# Substitutions in a minibinder against purine nucleoside phosphorylase

Target, purine nucleoside phosphorylase from Eubacteriales: MKRILVVTHCILNRASKVKSYNVEEINEENELRKELLKEVFEKDIELLQLPCPEFTMYGAKRWGHVKDQFDNPFFRNHCKNILNPVIDQLIEYYSNKEKFQVIGIVAIDGSPSCGYNFTCKGNYGGELGGCTTLNEKIESIILENESGVFMEELKKLLNDNSISIPIRTLKDEITYLKKL

Starting minibinder, 72 residues: NRRSRRARFNQALAVLEHNPLGDDAVSVAERHIETGGQTPNQRRLAYELLQRRLKAFPDDQKAKAVIARLAQ

Predicted structure:
Amino acid sequence: MKRILVVTHCILNRASKVKSYNVEEINEENELRKELLKEVFEKDIELLQLPCPEFTMYGAKRWGHVKDQFDNPFFRNHCKNILNPVIDQLIEYYSNKEKFQVIGIVAIDGSPSCGYNFTCKGNYGGELGGCTTLNEKIESIILENESGVFMEELKKLLNDNSISIPIRTLKDEITYLKKL
Amino acid sequence: NRRSRRARFNQALAVLEHNPLGDDAVSVAERHIETGGQTPNQRRLAYELLQRRLKAFPDDQKAKAVIARLAQ
């Protein structure tokens, strides 16, 4: 039986991440993903990488967004479209349970797209040059106890196909894998 | 909370980097520096970005004042 771990895009490919000015958080995340991958390879676990919804919509020139900017039918439909091939693979794995076990999905908390337990929200966006309300827009940014848009669409697609897979953050997944 | 303040400062630095010619970028950086809670690396990045602005606008007294505050 082959065990499969689904991972958000940036766990394998950080080149697609938007620039962050919180260097300590970047470095911690990088060390945790290295630790995760070490456990994965030592335990002979296979990886299924999710696409990056932000990079595939906005490209390399994007800067940071909040969930409210992604919470629209266009970005949600984009998320569904890029997830469909992954959902088809998961359906095939679940149809062949004697061969395959999907053990989890690893999420990145705080992300407006890939957050699971909390995400970044706010009344932020629009024209920045000459904006007299820019301070108020930035002050509205908070972390809320909800998932990012991509993670919400993923959960919907899984539920629609009667697929139940645990979703964990990096730290929680490392802890889980070490107990296997 | 602290994590939200870091998110706000992250966006303030993004504004300063991506719209360095806008008058509001310095004002946004100043406000979030005054609020506190930024990391040492966030302060260093704010300093570097404001130095780039002073190269373009050597007479920007607000940018100079914010840089002096960061040096404390």
């Amino acid at each position: 039986m082959k065990r499969i771990l689904v991972v958000t895009h940036c766990i394998l490919n950080r080149a697609s991440k938007v620039k962050s000015y919180n260097v300590e958080e970047i470095n911690e995340e990088n060390e945790l993903r290295k630790e995760l991958l070490k456990e994965v390879f030592e335990k002979d676990i296979e990886l299924l990488q999710l696409p990056c919804p932000e990079f595939t919509m906005y490209g390399a020139k994007r800067w940071g967004h909040v969930k409210d900017q992604f919470d629209n039918p266009f970005f949600r439909n984009h998320c569904k479209n890029i997830l469909n091939p992954v959902i088809d693979q998961l359906i095939e794995y679940y149809s062949n349970k004697e061969k395959f076990q999907v053990i989890g999905i690893v999420a990145i908390d705080g992300s407006p797209s890939c957050g699971y337990n909390f995400t970044c929200k706010g009344n932020y966006g629009g024209e920045l040059g000459g904006c007299t309300t820019l301070n108020e827009k930035i002050e509205s940014i908070i972390l809320e106890n909800e998932s990012g848009v991509f993670m919400e669409e993923l959960k919907k697609l899984l539920n629609d196909n009667s697929i139940s897979i645990p979703i964990r953050t990096l730290k929680d997944e490392i802890t889980y894998l070490k107990k296997l | 909370n602290r994590r939200s303040r870091r998110a706000r400062f992250n966006q303030a630095l993004a504004v300063l980097e991506h719209n360095p010619l806008g008058d509001d970028a310095v004002s946004v950086a100043e406000r979030h520096i005054e609020t506190g809670g930024q990391t040492p690396n966030q302060r260093r990045l704010a300093y570097e970005l404001l130095q780039r602005r002073l190269k373009a606008f050597p007479d920007d007294q607000k940018a100079k004042a914010v840089i002096a505050r960061l040096a404390q």

The site on the target combined loop residues, including Y21, W63 and I141 to L143, with a helix bearing L134, N135, I138 and E139. Binder helix 1 ran along the loops, hydrogen bonding to exposed backbone near its start and packing against target Y21 and W63 farther along. Helix 2 lay against the target helix, while helix 3 and the loop before it reached target Y21, V23 and E24.

Every structure and binding effect described here was a computational prediction, at best a reasonable guess, and none was measured. Each candidate was made from, and compared with, the best design up to that point, called the reference.

## 1. D24Q

Predicted binding strength for the D24Q candidate was higher than for the starting design. In helix 2, D24 had only grazed target L128 to C131 and L134. Q24 stayed in light contact with target C131 and L134, and nearby binder S27 gained a hydrogen bond to target N135. A neutral amide may have suited this uncharged patch better than a carboxylate, which is costly to take out of water. The candidate became the reference.

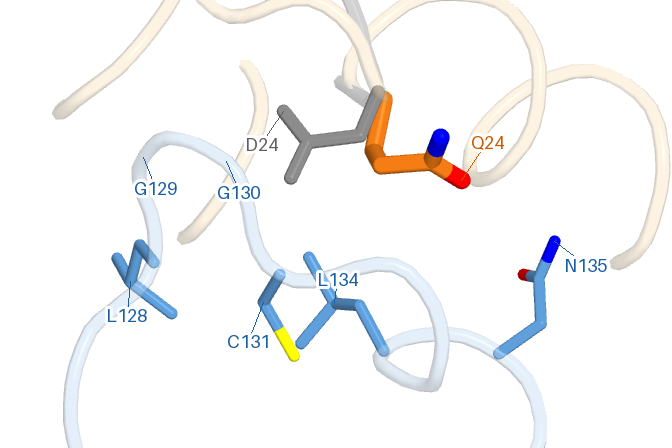
D24Q beside target L128 to C131, L134 and N135, with the old side chain gray, the new one orange and target residues blue. In every panel, a dashed line is a polar contact in that particular model; the text counts only contacts that most of the models share.

## 2. R8H

The R8H candidate's computed affinity sank below that of the reference. Like arginine, H8 in helix 1 packed against target I138, E139 and I141 and hydrogen bonded to the backbone there. The losses were nearby: binder S4 no longer bonded to the target L143 backbone, R3 left target F118, and Q11 traded target G64 for I138. The shorter side chain may have kept its contacts by shifting the helix. R8 was retained.

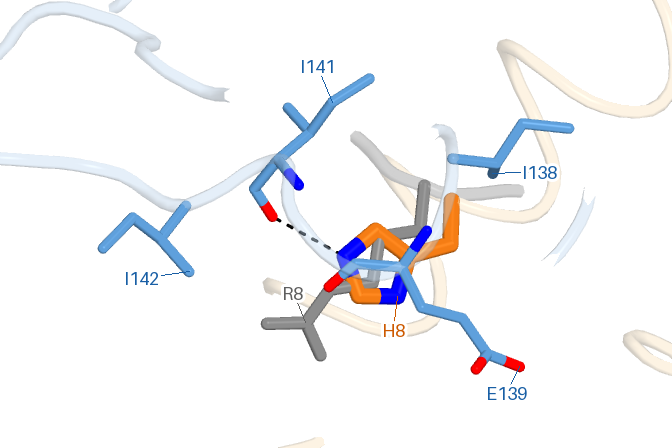
R8H with target I138, E139, I141 and I142.

## 3. A12F

A12F was predicted to make a looser binder than the reference. A12, in helix 1, had just brushed target I138, and with phenylalanine the binder could not be placed reliably. The rigid ring was possibly too large for the space, although there were no new contacts to confirm this. The substitution was dropped.

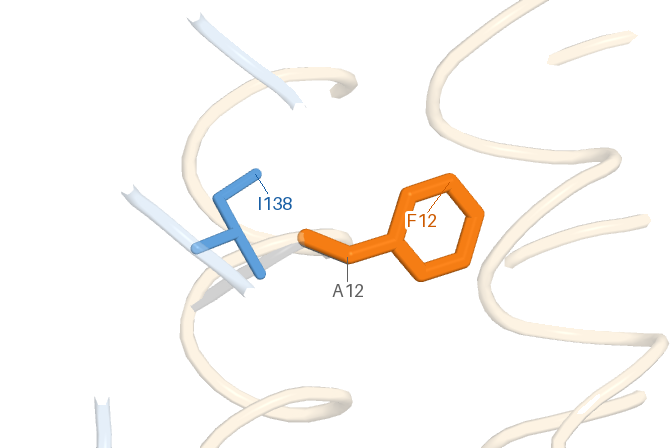
A12F next to target I138.

## 4. R3K, A12S, R31V and L45D

Set against the reference, the candidate with R3K, A12S, R31V and L45D was predicted to bind far more weakly. It gave no dependable complex. In the reference, R3 had rested on target F118 and L143, A12 had lain near target I138, R31 had formed a salt bridge with target E139, and L45 had packed against target Y21. Valine cannot form a salt bridge and aspartate is a poor partner for an aromatic face, but no substitution could be blamed individually. All four were discarded.

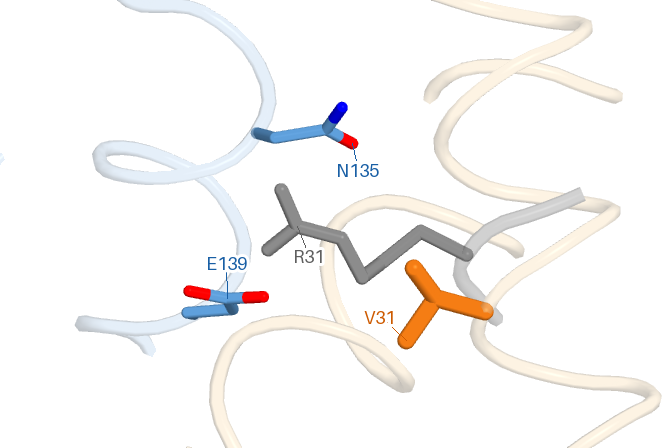
R31V with target N135 and E139, the candidate overlaid on the reference pose.

## 5. S4W, A14L, S27Q and H32W

With S4W, A14L, S27Q and H32W, modelled binding strength was far lower than for the reference. Each enlarged an interface residue: S4 had bonded to the target L143 backbone, A14 had sat against target Y21 and W63, S27 had bonded to target N135, and H32 had touched target I138. Crowding was plausible, particularly where the alanine met the aromatic rings, but the binding geometry was too uncertain to locate a cause. The reference stood.

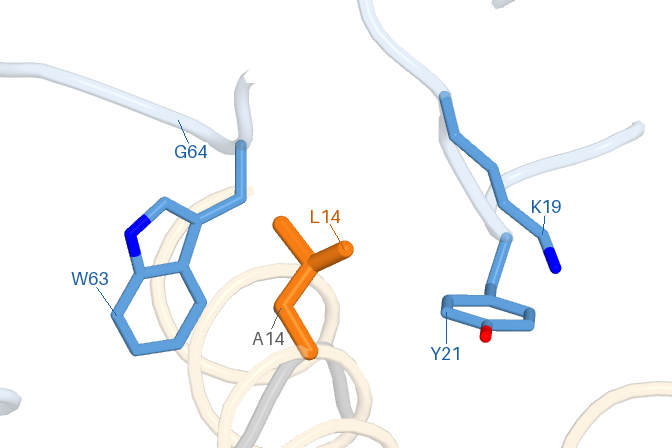
A14L among target K19, Y21, W63 and G64.

## 6. A12I

The A12I candidate's predicted affinity stayed about level with the reference. I12 packed against target I138, which alanine had hardly reached. Binder Q24 settled onto target T132 and L134, and N10 bonded to the target N22 backbone. In exchange, binder Q11 left target G64, V15 left target L134, and S27 lost its bond to target N135. Gains and losses apparently cancelled, so isoleucine was tolerated where phenylalanine had not been. A12 remained.

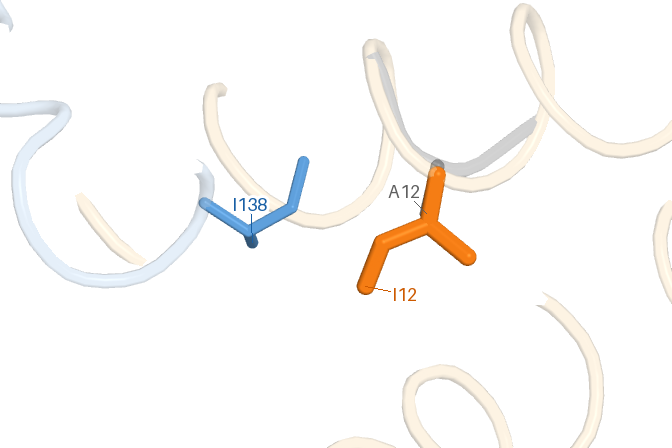
A12I next to target I138.

## 7. N10L, L13F, A14M and E17D

Together, N10L, L13F, A14M and E17D were expected to make a much looser binder than the reference. All four original residues lay on helix 1 and touched target Y21. N10 had also hydrogen bonded to target S20 and the Y21 backbone, and E17 had paired with target K19. No trustworthy arrangement emerged for the candidate. Lost hydrogen bonds at position 10 and added bulk at 13 and 14 were possible causes, but the four effects could not be separated. None was kept.

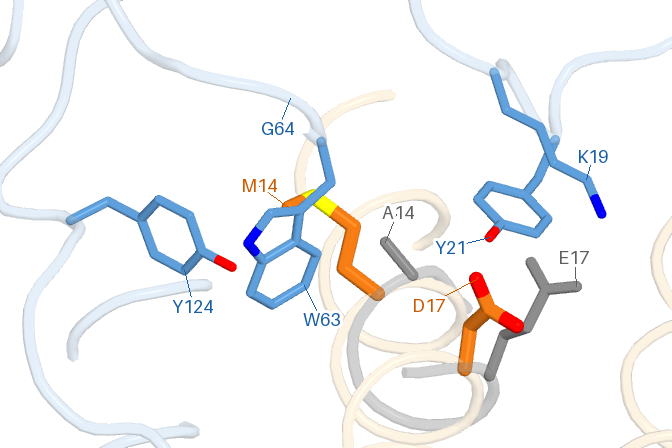
E17D and A14M with target K19, Y21, W63, G64 and Y124, the candidate overlaid on the reference pose.

## 8. E17W

Compared with the reference, the E17W candidate bound far more weakly in the prediction. E17 had packed against target K19 and Y21, forming a salt bridge with the lysine and a hydrogen bond with the tyrosine. With tryptophan, the binder's position became uncertain. The result suggested that this spot needed a negative charge, had little room for an indole, or both. E17 stayed.

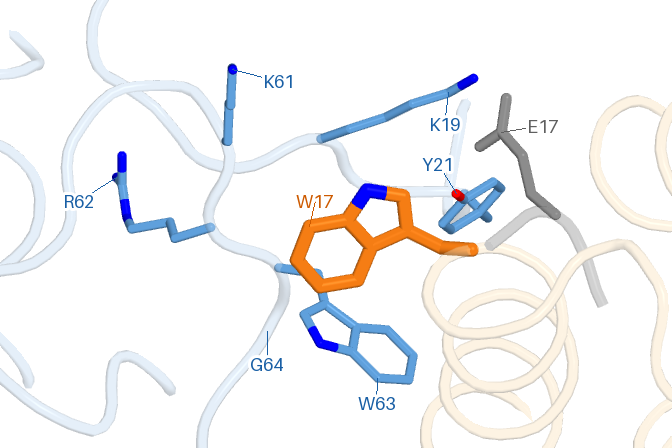
E17W with target K19, Y21 and K61 to G64, the candidate overlaid on the reference pose.

## 9. Q11M

Computed binding strength for the Q11M candidate was higher than for the reference. Q11, midway along helix 1, had lain against target G64, Y124 and I141. M11 kept those contacts and added target H65, while binder Q24 took over from V15 in packing against target L134. Methionine is similar to glutamine in length and flexibility, and it probably filled this largely nonpolar recess without burying an unpaired amide. Q11M was carried forward.

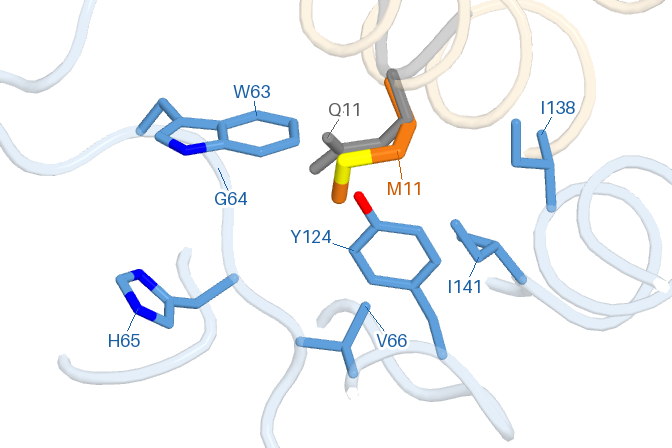
Q11M among target W63 to V66, Y124, I138 and I141.

## 10. N10Q

The N10Q candidate's modelled affinity fell below that of the reference. Q10 preserved the asparagine's hydrogen bonds to target S20 and the Y21 backbone, along with its packing against Y21. It also reached the target N22 backbone, and binder Q42 gained a bond to the target Y21 backbone. These contacts did not explain the decline. The reference kept N10.

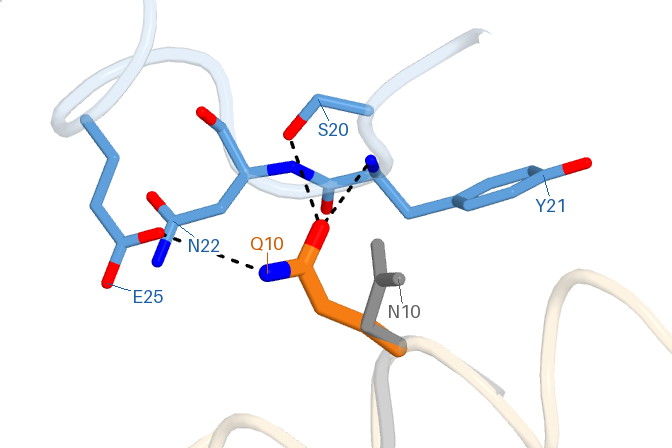
N10Q with target S20, Y21, N22 and E25.

## 11. S4D, A7R, T39Y and N41H

S4D, A7R, T39Y and N41H were jointly predicted to make a tighter binder than the reference. D4 kept the bond to the target L143 backbone and added packing against target I142. Where A7 had made only glancing contact, R7 lay along target C120 and I141 and bonded to the target G110 backbone. In contrast, Y39 lost the threonine's hold on target E24, and H41 only skimmed target V23, against which N41 had packed.

Elsewhere, binder H32 gained contacts with target N135 and E139, Q42 bonded to the target Y21 backbone, and E17 lost its packing against target K19. The gain could not be assigned to any one substitution, and all four entered the reference.

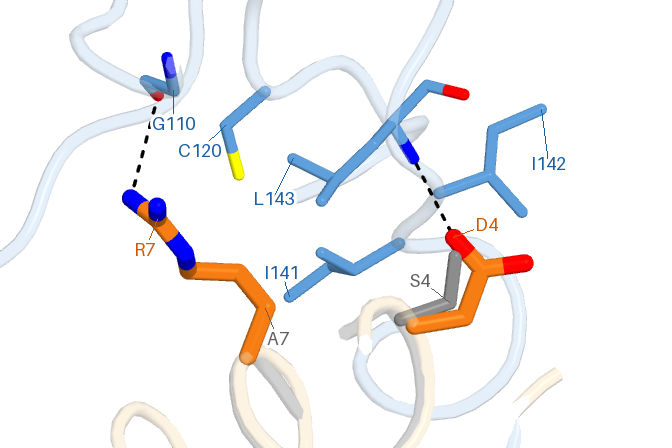
A7R and S4D with target G110, C120 and I141 to L143.

## 12. N10Q in the updated background

The N10Q candidate and the updated reference were predicted to bind about the same. Q10 kept the bond to target S20 and packed against both S20 and Y21, but its backbone partner switched from target Y21 to N22. Binder M11 lost contact with target H65. Since the same substitution had been unfavorable in candidate 10, its effect appeared to depend on the surrounding sequence. It was not adopted here.

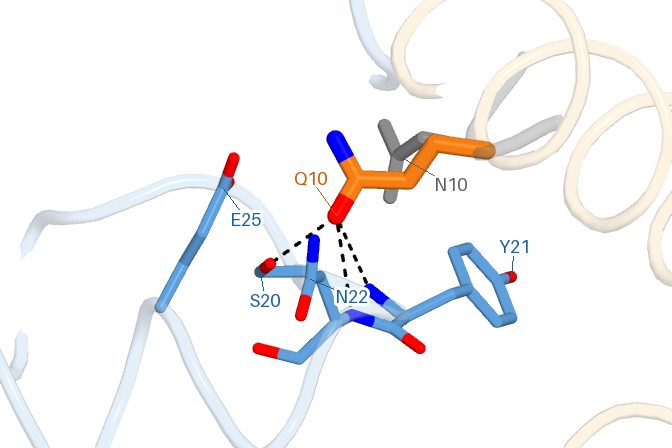
N10Q in this background, beside target S20, Y21, N22 and E25.

## 13. R7A

Predicted binding strength for the R7A candidate exceeded that of the reference. Restoring alanine gave up the bond to target G110 and left only faint contact with target C120, I141 and L143, while binder R6 gained packing against target E25. Confining a long, charged side chain there may have cost more than its contacts returned. This also suggested that candidate 11 had improved despite A7R. The reversion was kept.

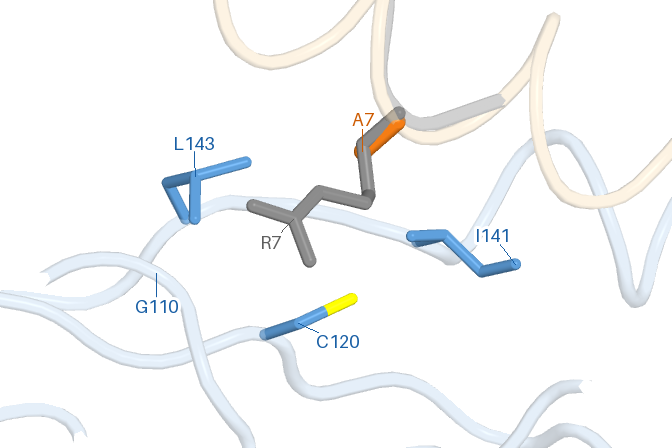
R7A with target G110, C120, I141 and L143.

## 14. F9Q, N10Q, H32F and F57L

With F9Q, N10Q, H32F and F57L, computed affinity rose above that of the reference. Q10 retained the bonds to target S20 and the Y21 backbone, packed against Y21 and added a bond to target E25. Q9 lost the phenylalanine's slight contact with target Y21 and N22, and F32 lost the histidine's packing against target I138 and E139. Loop position 57 had no lasting target contact before or after.

Binder Q24, S27 and H41 gained contacts with target T132, N135 and Y21, respectively, while R6 let go of target N22 and E25. N10Q had not helped alone in either earlier test, so the gain could only be credited to the set, which became the reference.

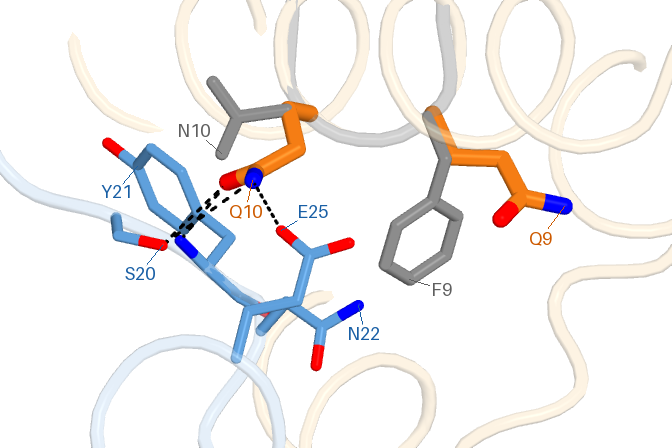
N10Q and F9Q with target S20, Y21, N22 and E25.

## 15. R3L, V28E, Y39H and Q42H

R3L, V28E, Y39H and Q42H were predicted to loosen binding greatly relative to the reference. R3 had lain against target F118 and L143, V28 against target L134 and I138, and Y39, by this stage, against target N22 and E24. Q42 had bonded to the target Y21 backbone. The candidate yielded no credible binding mode. A carboxylate at position 28, facing leucine and isoleucine, was a chemically likely cause, but it was not tested alone. The set was rejected.

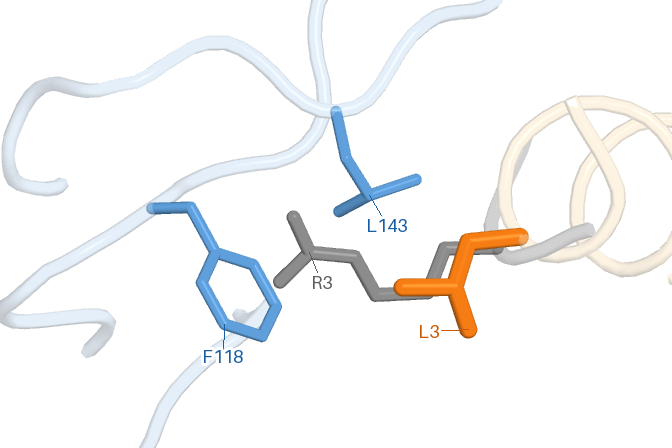
R3L with target F118 and L143, the candidate overlaid on the reference pose.

## 16. D4N, E17D, Y39T and Y47R

Against the reference, the candidate with D4N, E17D, Y39T and Y47R was modelled as binding more tightly. N4 matched the aspartate's contacts with target I142 and L143. D17 no longer packed against target K19 but kept that salt bridge and the hydrogen bond to target Y21, so the shorter acid still reached its partners. T39 gave up the tyrosine's contacts with target N22 and E24, and position 47 had no stable target contact in either form.

Binder Q10, V15 and H41 also lost contacts with target E25, Y124 and Y21, respectively, so the contacts did not account for the improvement. All four substitutions were carried forward.

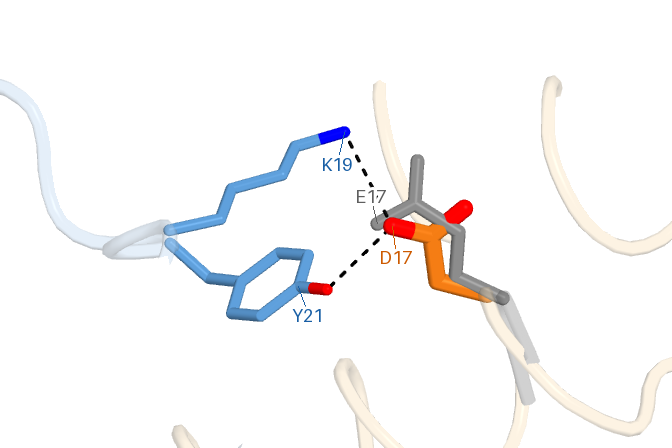
E17D with target K19 and Y21.

## 17. H18L

Expected binding strength for the H18L candidate was lower than for the reference. At the end of helix 1, L18 kept the histidine's contact with target W63 and added target L128. Binder Q10 gained contacts with target N22 and E25, and A12 with target I138. However, binder M11 came away from target G64 and I138, and V15 from target W63. That central packing may have mattered more than the additions. H18 was retained.

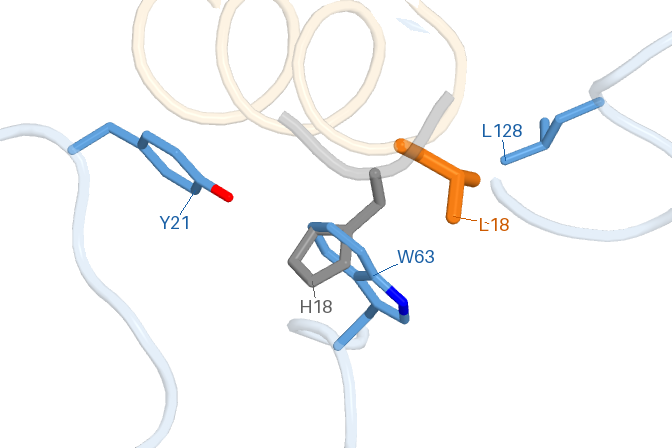
H18L with target Y21, W63 and L128.

## Final design

Candidate 16 was the best overall and was predicted to bind far more tightly than the starting design, with a confidently modelled interface. It carried S4N, F9Q, N10Q, Q11M, E17D, D24Q, H32F, N41H, Y47R and F57L. Positions 7 and 39 had returned to their starting residues.

Final sequence: NRRNRRARQQMALAVLDHNPLGDQAVSVAERFIETGGQTPHQRRLARELLQRRLKALPDDQKAKAVIARLAQ

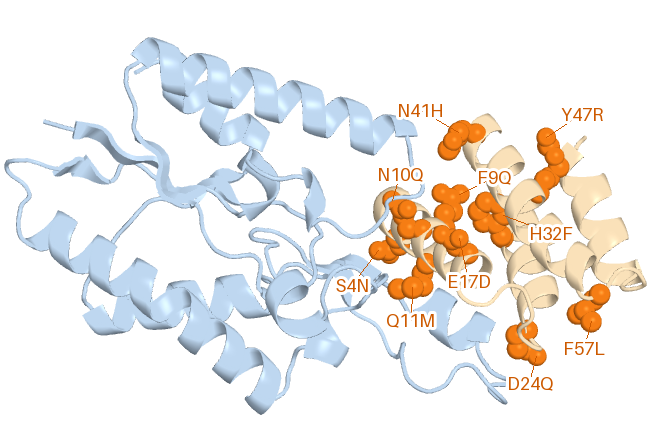
The whole final complex, with the target pale blue, the binder pale orange and side chains that differ from the start as orange spheres.

## What the predictions favored for this target

Helix 1 carried most of the interface. Near its start, the favored designs had R3 against target F118 and L143, a small polar residue at position 4 bonding to the target L143 backbone, and arginine in preference to histidine at 8. Alanine did better than arginine at 7. Position 11 favored flexible, nonpolar methionine against target G64, Y124 and I141.

Around target Y21 and W63, the favored designs had an amide at binder position 10, nonpolar L13, A14 and V15, and histidine in preference to leucine at 18. Position 17 called for an acid, glutamate or aspartate, linking target K19 and Y21. On helix 2, neutral Q24 and nonpolar V28 covered the patch around target L134, while S27 and R31 met target N135 and E139. From helix 3, Q42 and L45 added to the hold on target Y21.

The predictions argued against large aromatic residues at binder positions 12 and 17. Extra bulk at 14, acids at 28 or 45, and loss of R31 also looked risky, though they were tested only in combinations. Added contacts alone were a poor guide to predicted affinity, especially when they came at the expense of existing packing along helix 1.